The target is a polyketide cyclase/dehydrase from Paenibacillaceae.

Target sequence: MSTIRKEILIEAPPEQVWDAVSDIGAVHYRLVPGYTENTLVDGYERTLLLPNGGMTREYIVSIDDEERRMAYAVVEGRMPFLHHHASFQVFPHGDNGAKLIWITDFLPTHLAPEIEARIKRGAEVMKETIEAEAKGGVR

Starting minibinder: MSQSERNLKILAEAIIKLLKIAEKAEPEEREEYLKRAERLIEMLEERHGDSERGKRFLEVLKKFVEAVKKGEKPDYEEFIEKELQ

Co-folded model of the target and the binder:
Amino acid sequence: MSTIRKEILIEAPPEQVWDAVSDIGAVHYRLVPGYTENTLVDGYERTLLLPNGGMTREYIVSIDDEERRMAYAVVEGRMPFLHHHASFQVFPHGDNGAKLIWITDFLPTHLAPEIEARIKRGAEVMKETIEAEAKGGVR
Amino acid sequence: MSQSERNLKILAEAIIKLLKIAEKAEPEEREEYLKRAERLIEMLEERHGDSERGKRFLEVLKKFVEAVKKGEKPDYEEFIEKELQ
Repeated sequence: MSTIRKEILIEAPPEQVWDAVSDIGAVHYRLVPGYTENTLVDGYERTLLLPNGGMTREYIVSIDDEERRMAYAVVEGRMPFLHHHASFQVFPHGDNGAKLIWITDFLPTHLAPEIEARIKRGAEVMKETIEAEAKGGVR
Repeated sequence: MSQSERNLKILAEAIIKLLKIAEKAEPEEREEYLKRAERLIEMLEERHGDSERGKRFLEVLKKFVEAVKKGEKPDYEEFIEKELQ
């Protein structure tokens, strides 16, 4: 399957979740600390510096504050993508929570098991990190 | 610090980290870490090669790569203290 949709329930206000997701230079401490060591932003390009010296270079395709939607594409990195496009979109959920929808489209299709595993772990870390920041930013 | 200055510092730190790993790596792994360092140097040149600070960083970091290739230990700490804090 070349499309993976992940729904992430986050116990934080939608505005705070969107603020974290749309802060494109802060991936390494607001979203996935430990999986990314640093983040470079240069115009519409974002480079994630990884443990062991790897990197992933991405284009930020759009940031839409009204829809709380951000789209990006991996254009260089360790995964042998022929094509990649992904998005985050934030919705209200319940009284005080948010639903973060993460959609990833890619080729070739045989990458799906590895991409799904990475998305699952990334979703867990993003949920924990964003919720911790909402409660006062304690670890 | 400007975004450009922050990016330059982060790239230089990442390159030095890779070179330190390459120094300690087994010979068969060393070339891979050197290639990664050289790829980051290419990115630094593309994005910062027109500035005086970028040109200075390139000159020094390329010398560090050559030293590691020769089995020599670069003086990373002098560069870090003078340029990166």

Every structure and every change in binding we discuss is computed, and none has been measured.

## Design 1: Arg39

We begin in the binder's second helix, with Arg39 to Tyr, and we'd expect binding to be weaker than that of the baseline, our best design so far. Arginine rests against the target's Met55 and forms a salt bridge with its Glu76, although it sits near the like-charged Arg57. Tyrosine keeps the Met55 contact and hydrogen-bonds to Glu76, but that neutral bond seems a poor substitute for a charge pair.

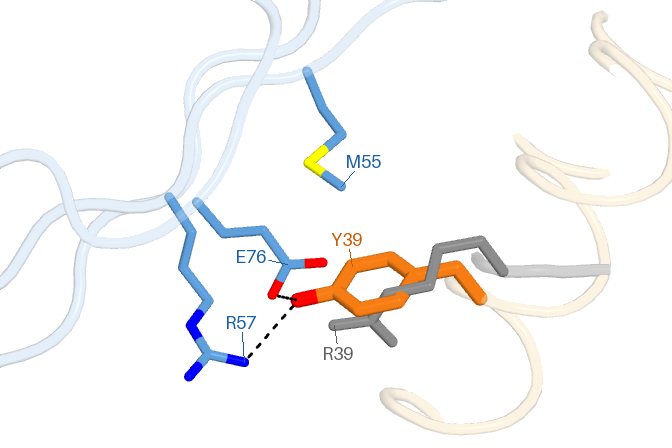
Arg39 to Tyr beside the target's Met55, Arg57 and Glu76, with the old side chain gray, the new one orange and target residues blue. Each close-up shows one of several predicted models, with close polar atoms joined by dashes; only those that persist from model to model count as bonds in the text.

## Design 2: Arg36

One turn back, we change Arg36 to Asn, and predicted affinity is preserved. The binder gives up a hydrogen bond to the backbone of the target's Asn52 and settles against Gly53 in the same loop region. Its Arg47 also loses a salt bridge to the target's Asp42. With no net gain, the baseline stays.

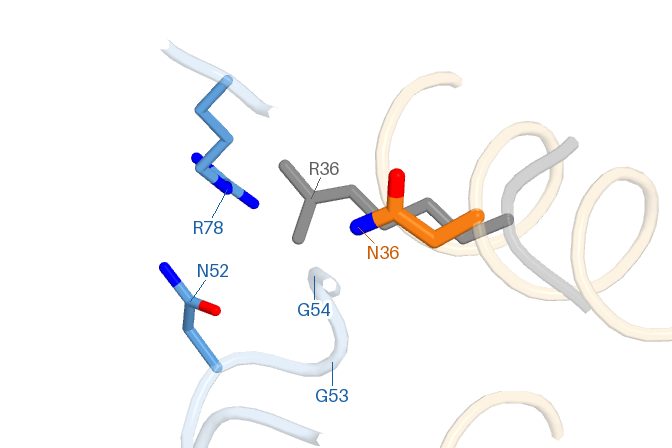
Arg36 to Asn near the target's Asn52, Gly53, Gly54 and Arg78.

## Design 3: Asn7, Ile10, Tyr33 and Arg39

Now take Asn7 to Leu, Ile10 to Leu, Tyr33 to Gln and Arg39 to Asn together. By the model's reckoning, this is a far weaker binder. It has no reliable placement on the target, so we can't describe new contacts. Leucine cannot reproduce Asn7's hydrogen bond to the backbone of the target's Val41, and asparagine cannot form a salt bridge with its Glu76, but we can't single out either substitution.

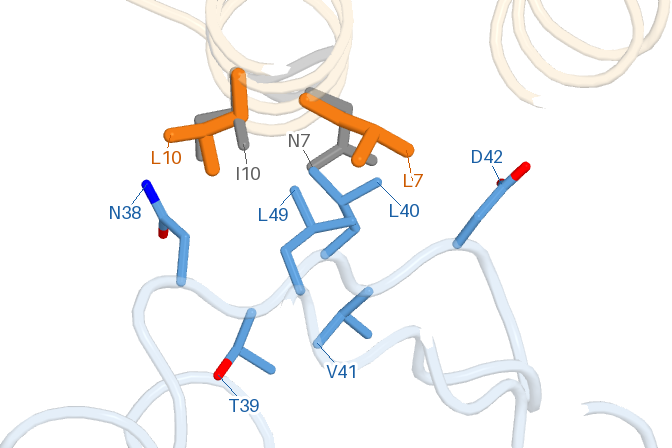
Ile10 to Leu and Asn7 to Leu, laid onto the earlier pose beside the target's Asn38 through Asp42 and Leu49.

## Design 4: Gln3

At the start of the first helix, Gln3 to His has essentially no predicted effect. Glutamine only grazes the target's Val41, while histidine leans on it and hydrogen-bonds to its backbone. So an extra contact need not pay, and we keep the baseline.

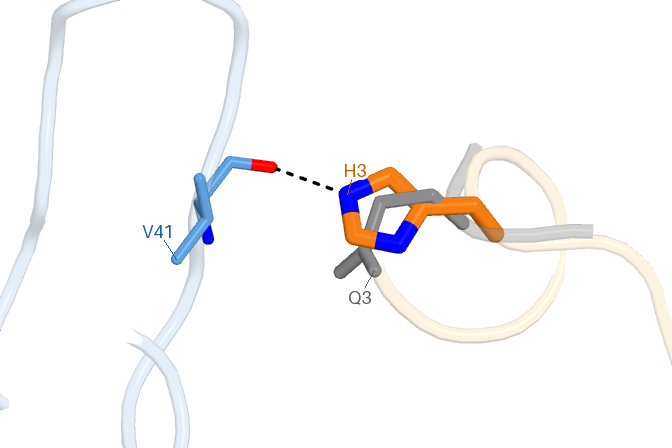
Gln3 to His next to the target's Val41.

## Design 5: Glu13, Glu31, Arg36 and Met43

If the binder takes Glu13 to Lys, Glu31 to Lys, Arg36 to Lys and Met43 to Ile, the complex is expected to form less readily. Positions 13 and 31 have no lasting target contact before or after, and position 43 remains marginal. Lys36 trades the bond to the target's Asn52 for contact with Gly54, and the binder's Glu46 gains a salt bridge to the target's Arg57. These contacts offer no clear cause for the loss.

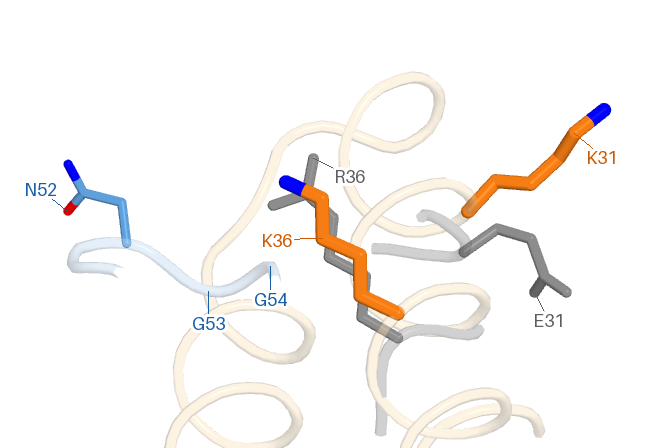
Arg36 to Lys and Glu31 to Lys, with the target's Asn52, Gly53 and Gly54.

## Design 6: Leu11

For the Leu11 to Gln variant, we'd expect binding to be far weaker than the baseline's. Both side chains lie against the target's Leu40, so the contact survives, but its chemistry changes. Pressing a polar amide against a hydrophobic side chain probably costs it water without offering a hydrogen bond in return.

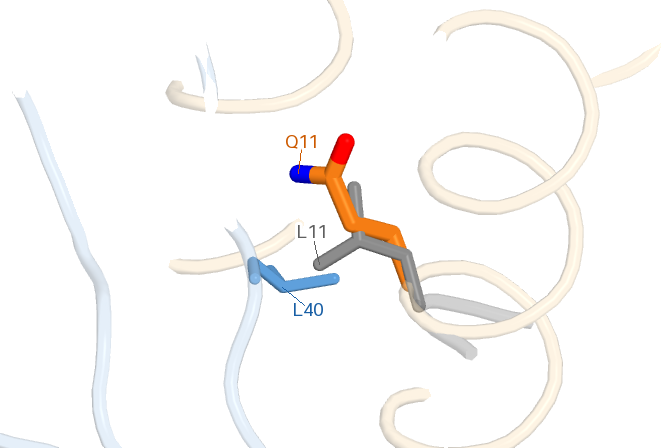
Leu11 to Gln against the target's Leu40.

## Design 7: Leu18

Where we change Leu18 to Ala, predicted affinity climbs. Leucine presses on the target's Gly53, and alanine hardly reaches it. But look at the neighbors: the binder's Ile21 and Tyr33 now meet the target's Asn52, and its Arg36 meets Gly53. Removing bulk may let this loop nestle closer. This becomes our baseline.

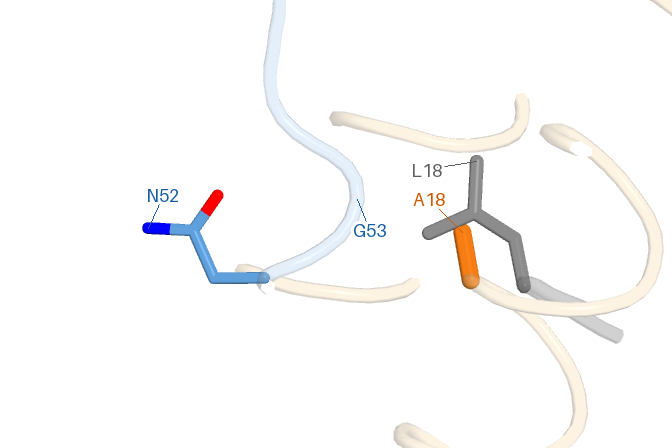
Leu18 to Ala near the target's Asn52 and Gly53.

## Design 8: Arg47

Next is Arg47 to Ala, which the model reckons a weaker binder. In this baseline, arginine pairs with the target's Glu45 while lying close to its Arg57. Alanine makes no lasting contact, and the binder's Arg39 comes off the target's Met55. The lost salt bridge apparently outweighs any relief from repulsion.

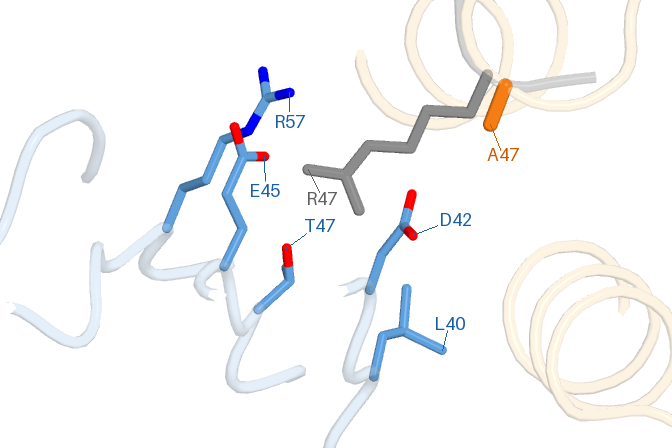
Arg47 to Ala among the target's Leu40, Asp42, Glu45, Thr47 and Arg57.

## Design 9: Ile10

Back on the first helix, Ile10 to Val is predicted to be favorable. Valine is one carbon smaller, yet still contacts the target's Asn38 and Leu40. Meanwhile the binder's Arg6 gains hydrogen bonds to the target's Asn38 and the backbone of Thr39, perhaps because the helix sits more snugly against that strand. We carry Val10 forward.

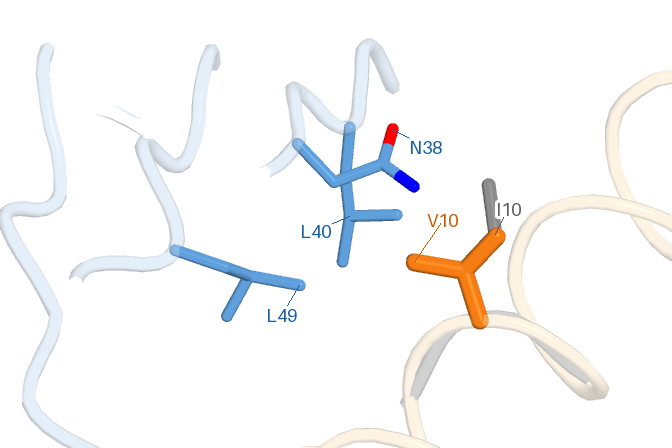
Ile10 to Val beside the target's Asn38, Leu40 and Leu49.

## Design 10: Arg36

With Arg36 to Lys alone, the complex should form about as readily, in the model's view. Arginine bonds to the backbone of the target's Asn52 and touches Gly53, but lies near the positive Arg78. Lysine loses both the bond and that close approach, and rests on Gly53 and Gly54. The changes may cancel, and the baseline stands.

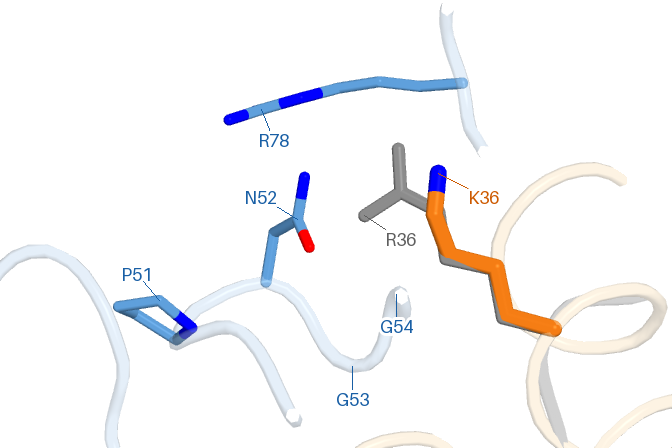
Arg36 to Lys with the target's Pro51 through Gly54 and Arg78.

## Design 11: Ala14

For Ala14 to Asn, we'd expect binding on par with the baseline's. Both residues touch the target's Leu49, and the amide finds no new hydrogen bond across the interface. This spot seems to tolerate a little more size and polarity without rewarding it, so alanine stays.

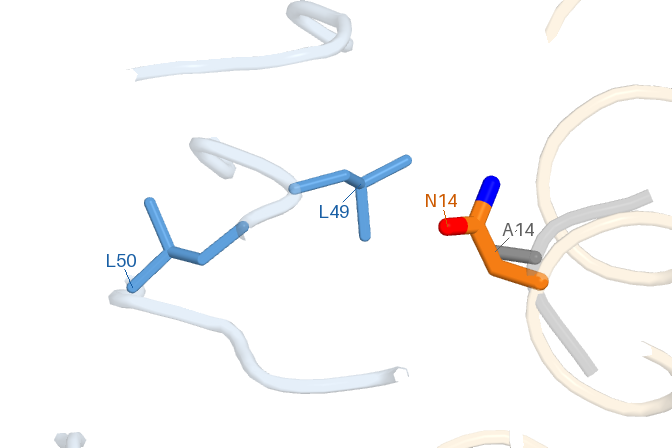
Ala14 to Asn near the target's Leu49 and Leu50.

## Design 12: Leu11, Ala18, Ile21 and Arg47

Where we combine Leu11 to Val, Ala18 to Tyr, Ile21 to Met and Arg47 to Gln, predicted affinity drops sharply. Val11 scarcely reaches the target's Leu40, Tyr18 only brushes its Leu50 and Gly54, and Met21 loosens on Asn52. Gln47 loses the salt bridge to the target's Glu45. The binder's Glu46 does pair with the target's Arg57, but packing also disappears at the target's Leu49 and Met55. The damage looks widespread, and we can't apportion it.

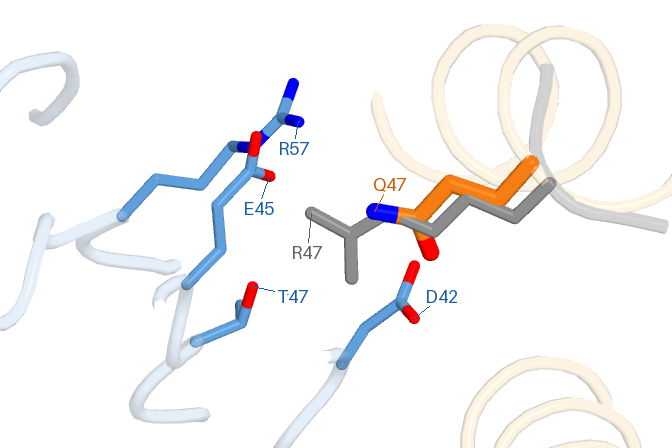
Arg47 to Gln with the target's Asp42, Glu45, Thr47 and Arg57.

## Design 13: Leu40

Now we change the binder's own Leu40 to Arg, and by the model's reckoning it binds about as well. Arginine retains leucine's contact with the target's Met55 and adds hydrogen bonds to the backbone of Leu50, Gly53 and Gly54. However, the binder's Tyr33 leaves the target's Asn52, and partly burying a charge may offset those bonds. We keep leucine.

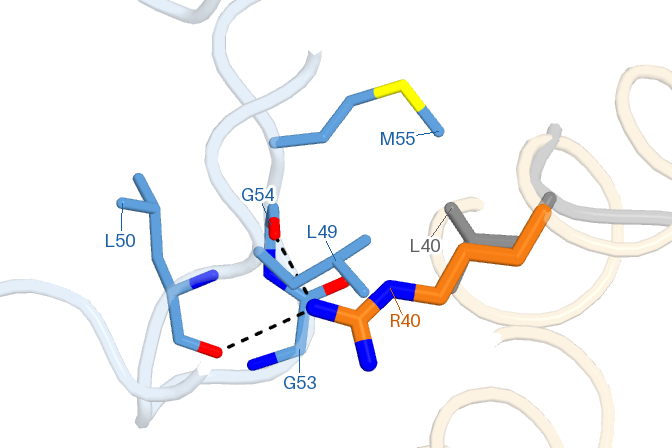
The binder's Leu40 to Arg beside the target's Leu49, Leu50, Gly53, Gly54 and Met55.

## Design 14: Asn7

Asn7 to Val comes out unfavorable in the prediction. Valine still sits on the target's Leu40, but cannot replace the amide's hydrogen bond to the Val41 backbone. Farther off, the binder gains contacts at the target's Gly53 and Gly54, while losing packing at Leu49 and Asn52 and the salt bridge to Glu45. That one hydrogen bond may help hold the binder in register.

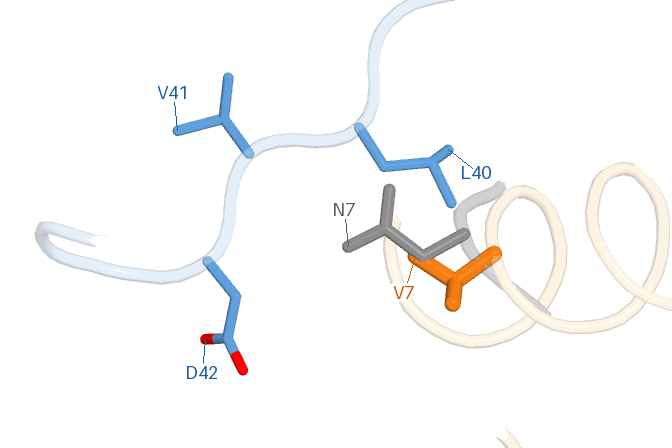
Asn7 to Val near the target's Leu40, Val41 and Asp42.

## Design 15: Arg36

If the binder undergoes Arg36 to Thr, the complex is predicted to form less readily. Threonine touches the target's Gly54 in place of Asn52 and Gly53. The binder gains contacts with the target's Pro51 and Arg78, but loses packing at Asn52, Met55 and Thr47. Asparagine and lysine each shed the Asn52 bond without a net penalty, so threonine's short, branched shape is a likelier cause.

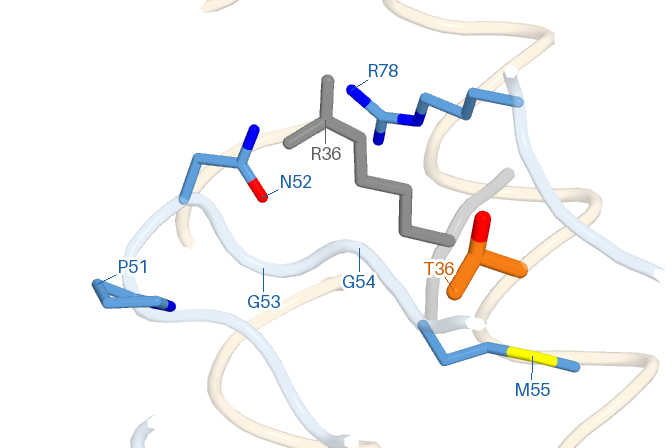
Arg36 to Thr with the target's Pro51 through Met55 and Arg78.

## Design 16: Arg47

For Arg47 to Lys, we'd expect binding to be stronger than the baseline's. Where arginine pairs only with the target's Glu45, lysine bridges both Asp42 and Glu45, though Arg57 remains close. The binder's Glu46 also pairs with that Arg57, while approaching the like-charged Glu45, and its Ala14 leaves the target's Leu49. Lysine's compact charged tip seems to suit the acidic pair better. This is our new baseline.

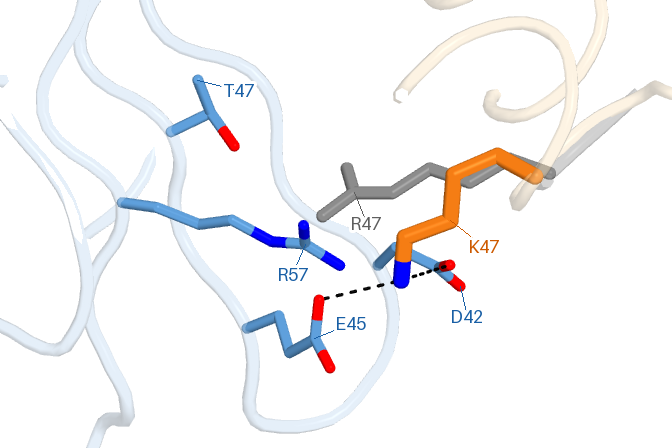
Arg47 to Lys among the target's Asp42, Glu45, Thr47 and Arg57.

## Design 17: Ala18, Ile21, Arg36 and Arg39

Where we make Ala18 to Asn, Ile21 to Arg, Arg36 to Asn and Arg39 to Lys, predicted affinity climbs. Asn18 hydrogen-bonds to the backbone of the target's Gly53, which alanine only grazes. Arg21 exchanges packing on the target's Asn52 for a bond to the Pro51 backbone. Asn36 keeps arginine's bond to the Asn52 backbone and adds one to Gly53, while Lys39 preserves the salt bridge to the target's Glu76.

This network around the loop plausibly explains the gain, but the credit belongs to the set: remember that Asn36 alone was neutral in an earlier baseline. We carry all four forward.

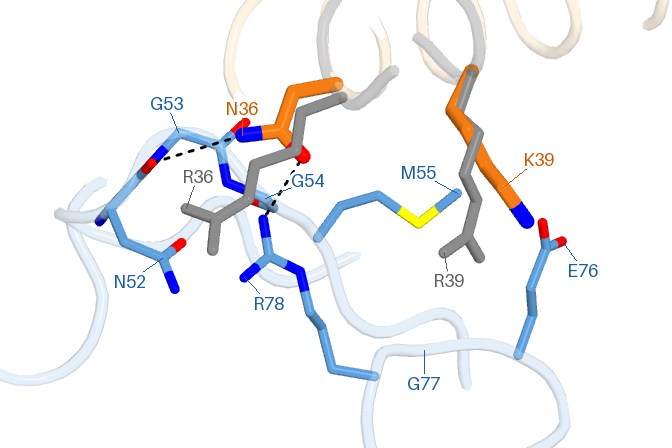
Arg36 to Asn and Arg39 to Lys, with the target's Asn52 through Met55 and Glu76 through Arg78.

## What the predictions favor

That last design is the best overall, with a confidently modelled interface and far stronger predicted binding than the start. It carries Val10, Asn18, Arg21, Asn36, Lys39 and Lys47.

Final sequence: MSQSERNLKVLAEAIIKNLKRAEKAEPEEREEYLKNAEKLIEMLEEKHGDSERGKRFLEVLKKFVEAVKKGEKPDYEEFIEKELQ

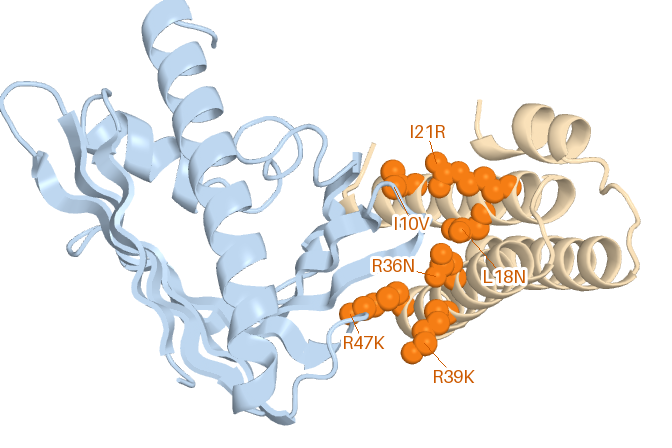
The final complex, with the target pale blue, the binder pale orange and side chains that differ from the start as orange spheres.

So what does this target want? Around its Leu40, the predictions favor a full-sized hydrophobic leucine at binder position 11 and a compact valine at 10. They also favor asparagine at 7, bonding to the target's Val41 backbone, with the binder's Arg6 adding bonds along the same strand.

At the target's loop from Pro51 to Gly53, they favor less hydrophobic bulk at binder position 18 and, as a set, backbone hydrogen-bond donors at 18, 21 and 36. On the second helix they favor positive charges at 39, facing the target's Glu76, and at 47, where lysine reaches its Asp42 and Glu45.

They argue against a polar residue at binder position 11, a hydrophobic one at 7, threonine at 36, and neutral residues at 39 or 47. And as positions 3 and 40 show us, extra hydrogen bonds alone don't guarantee better predicted binding.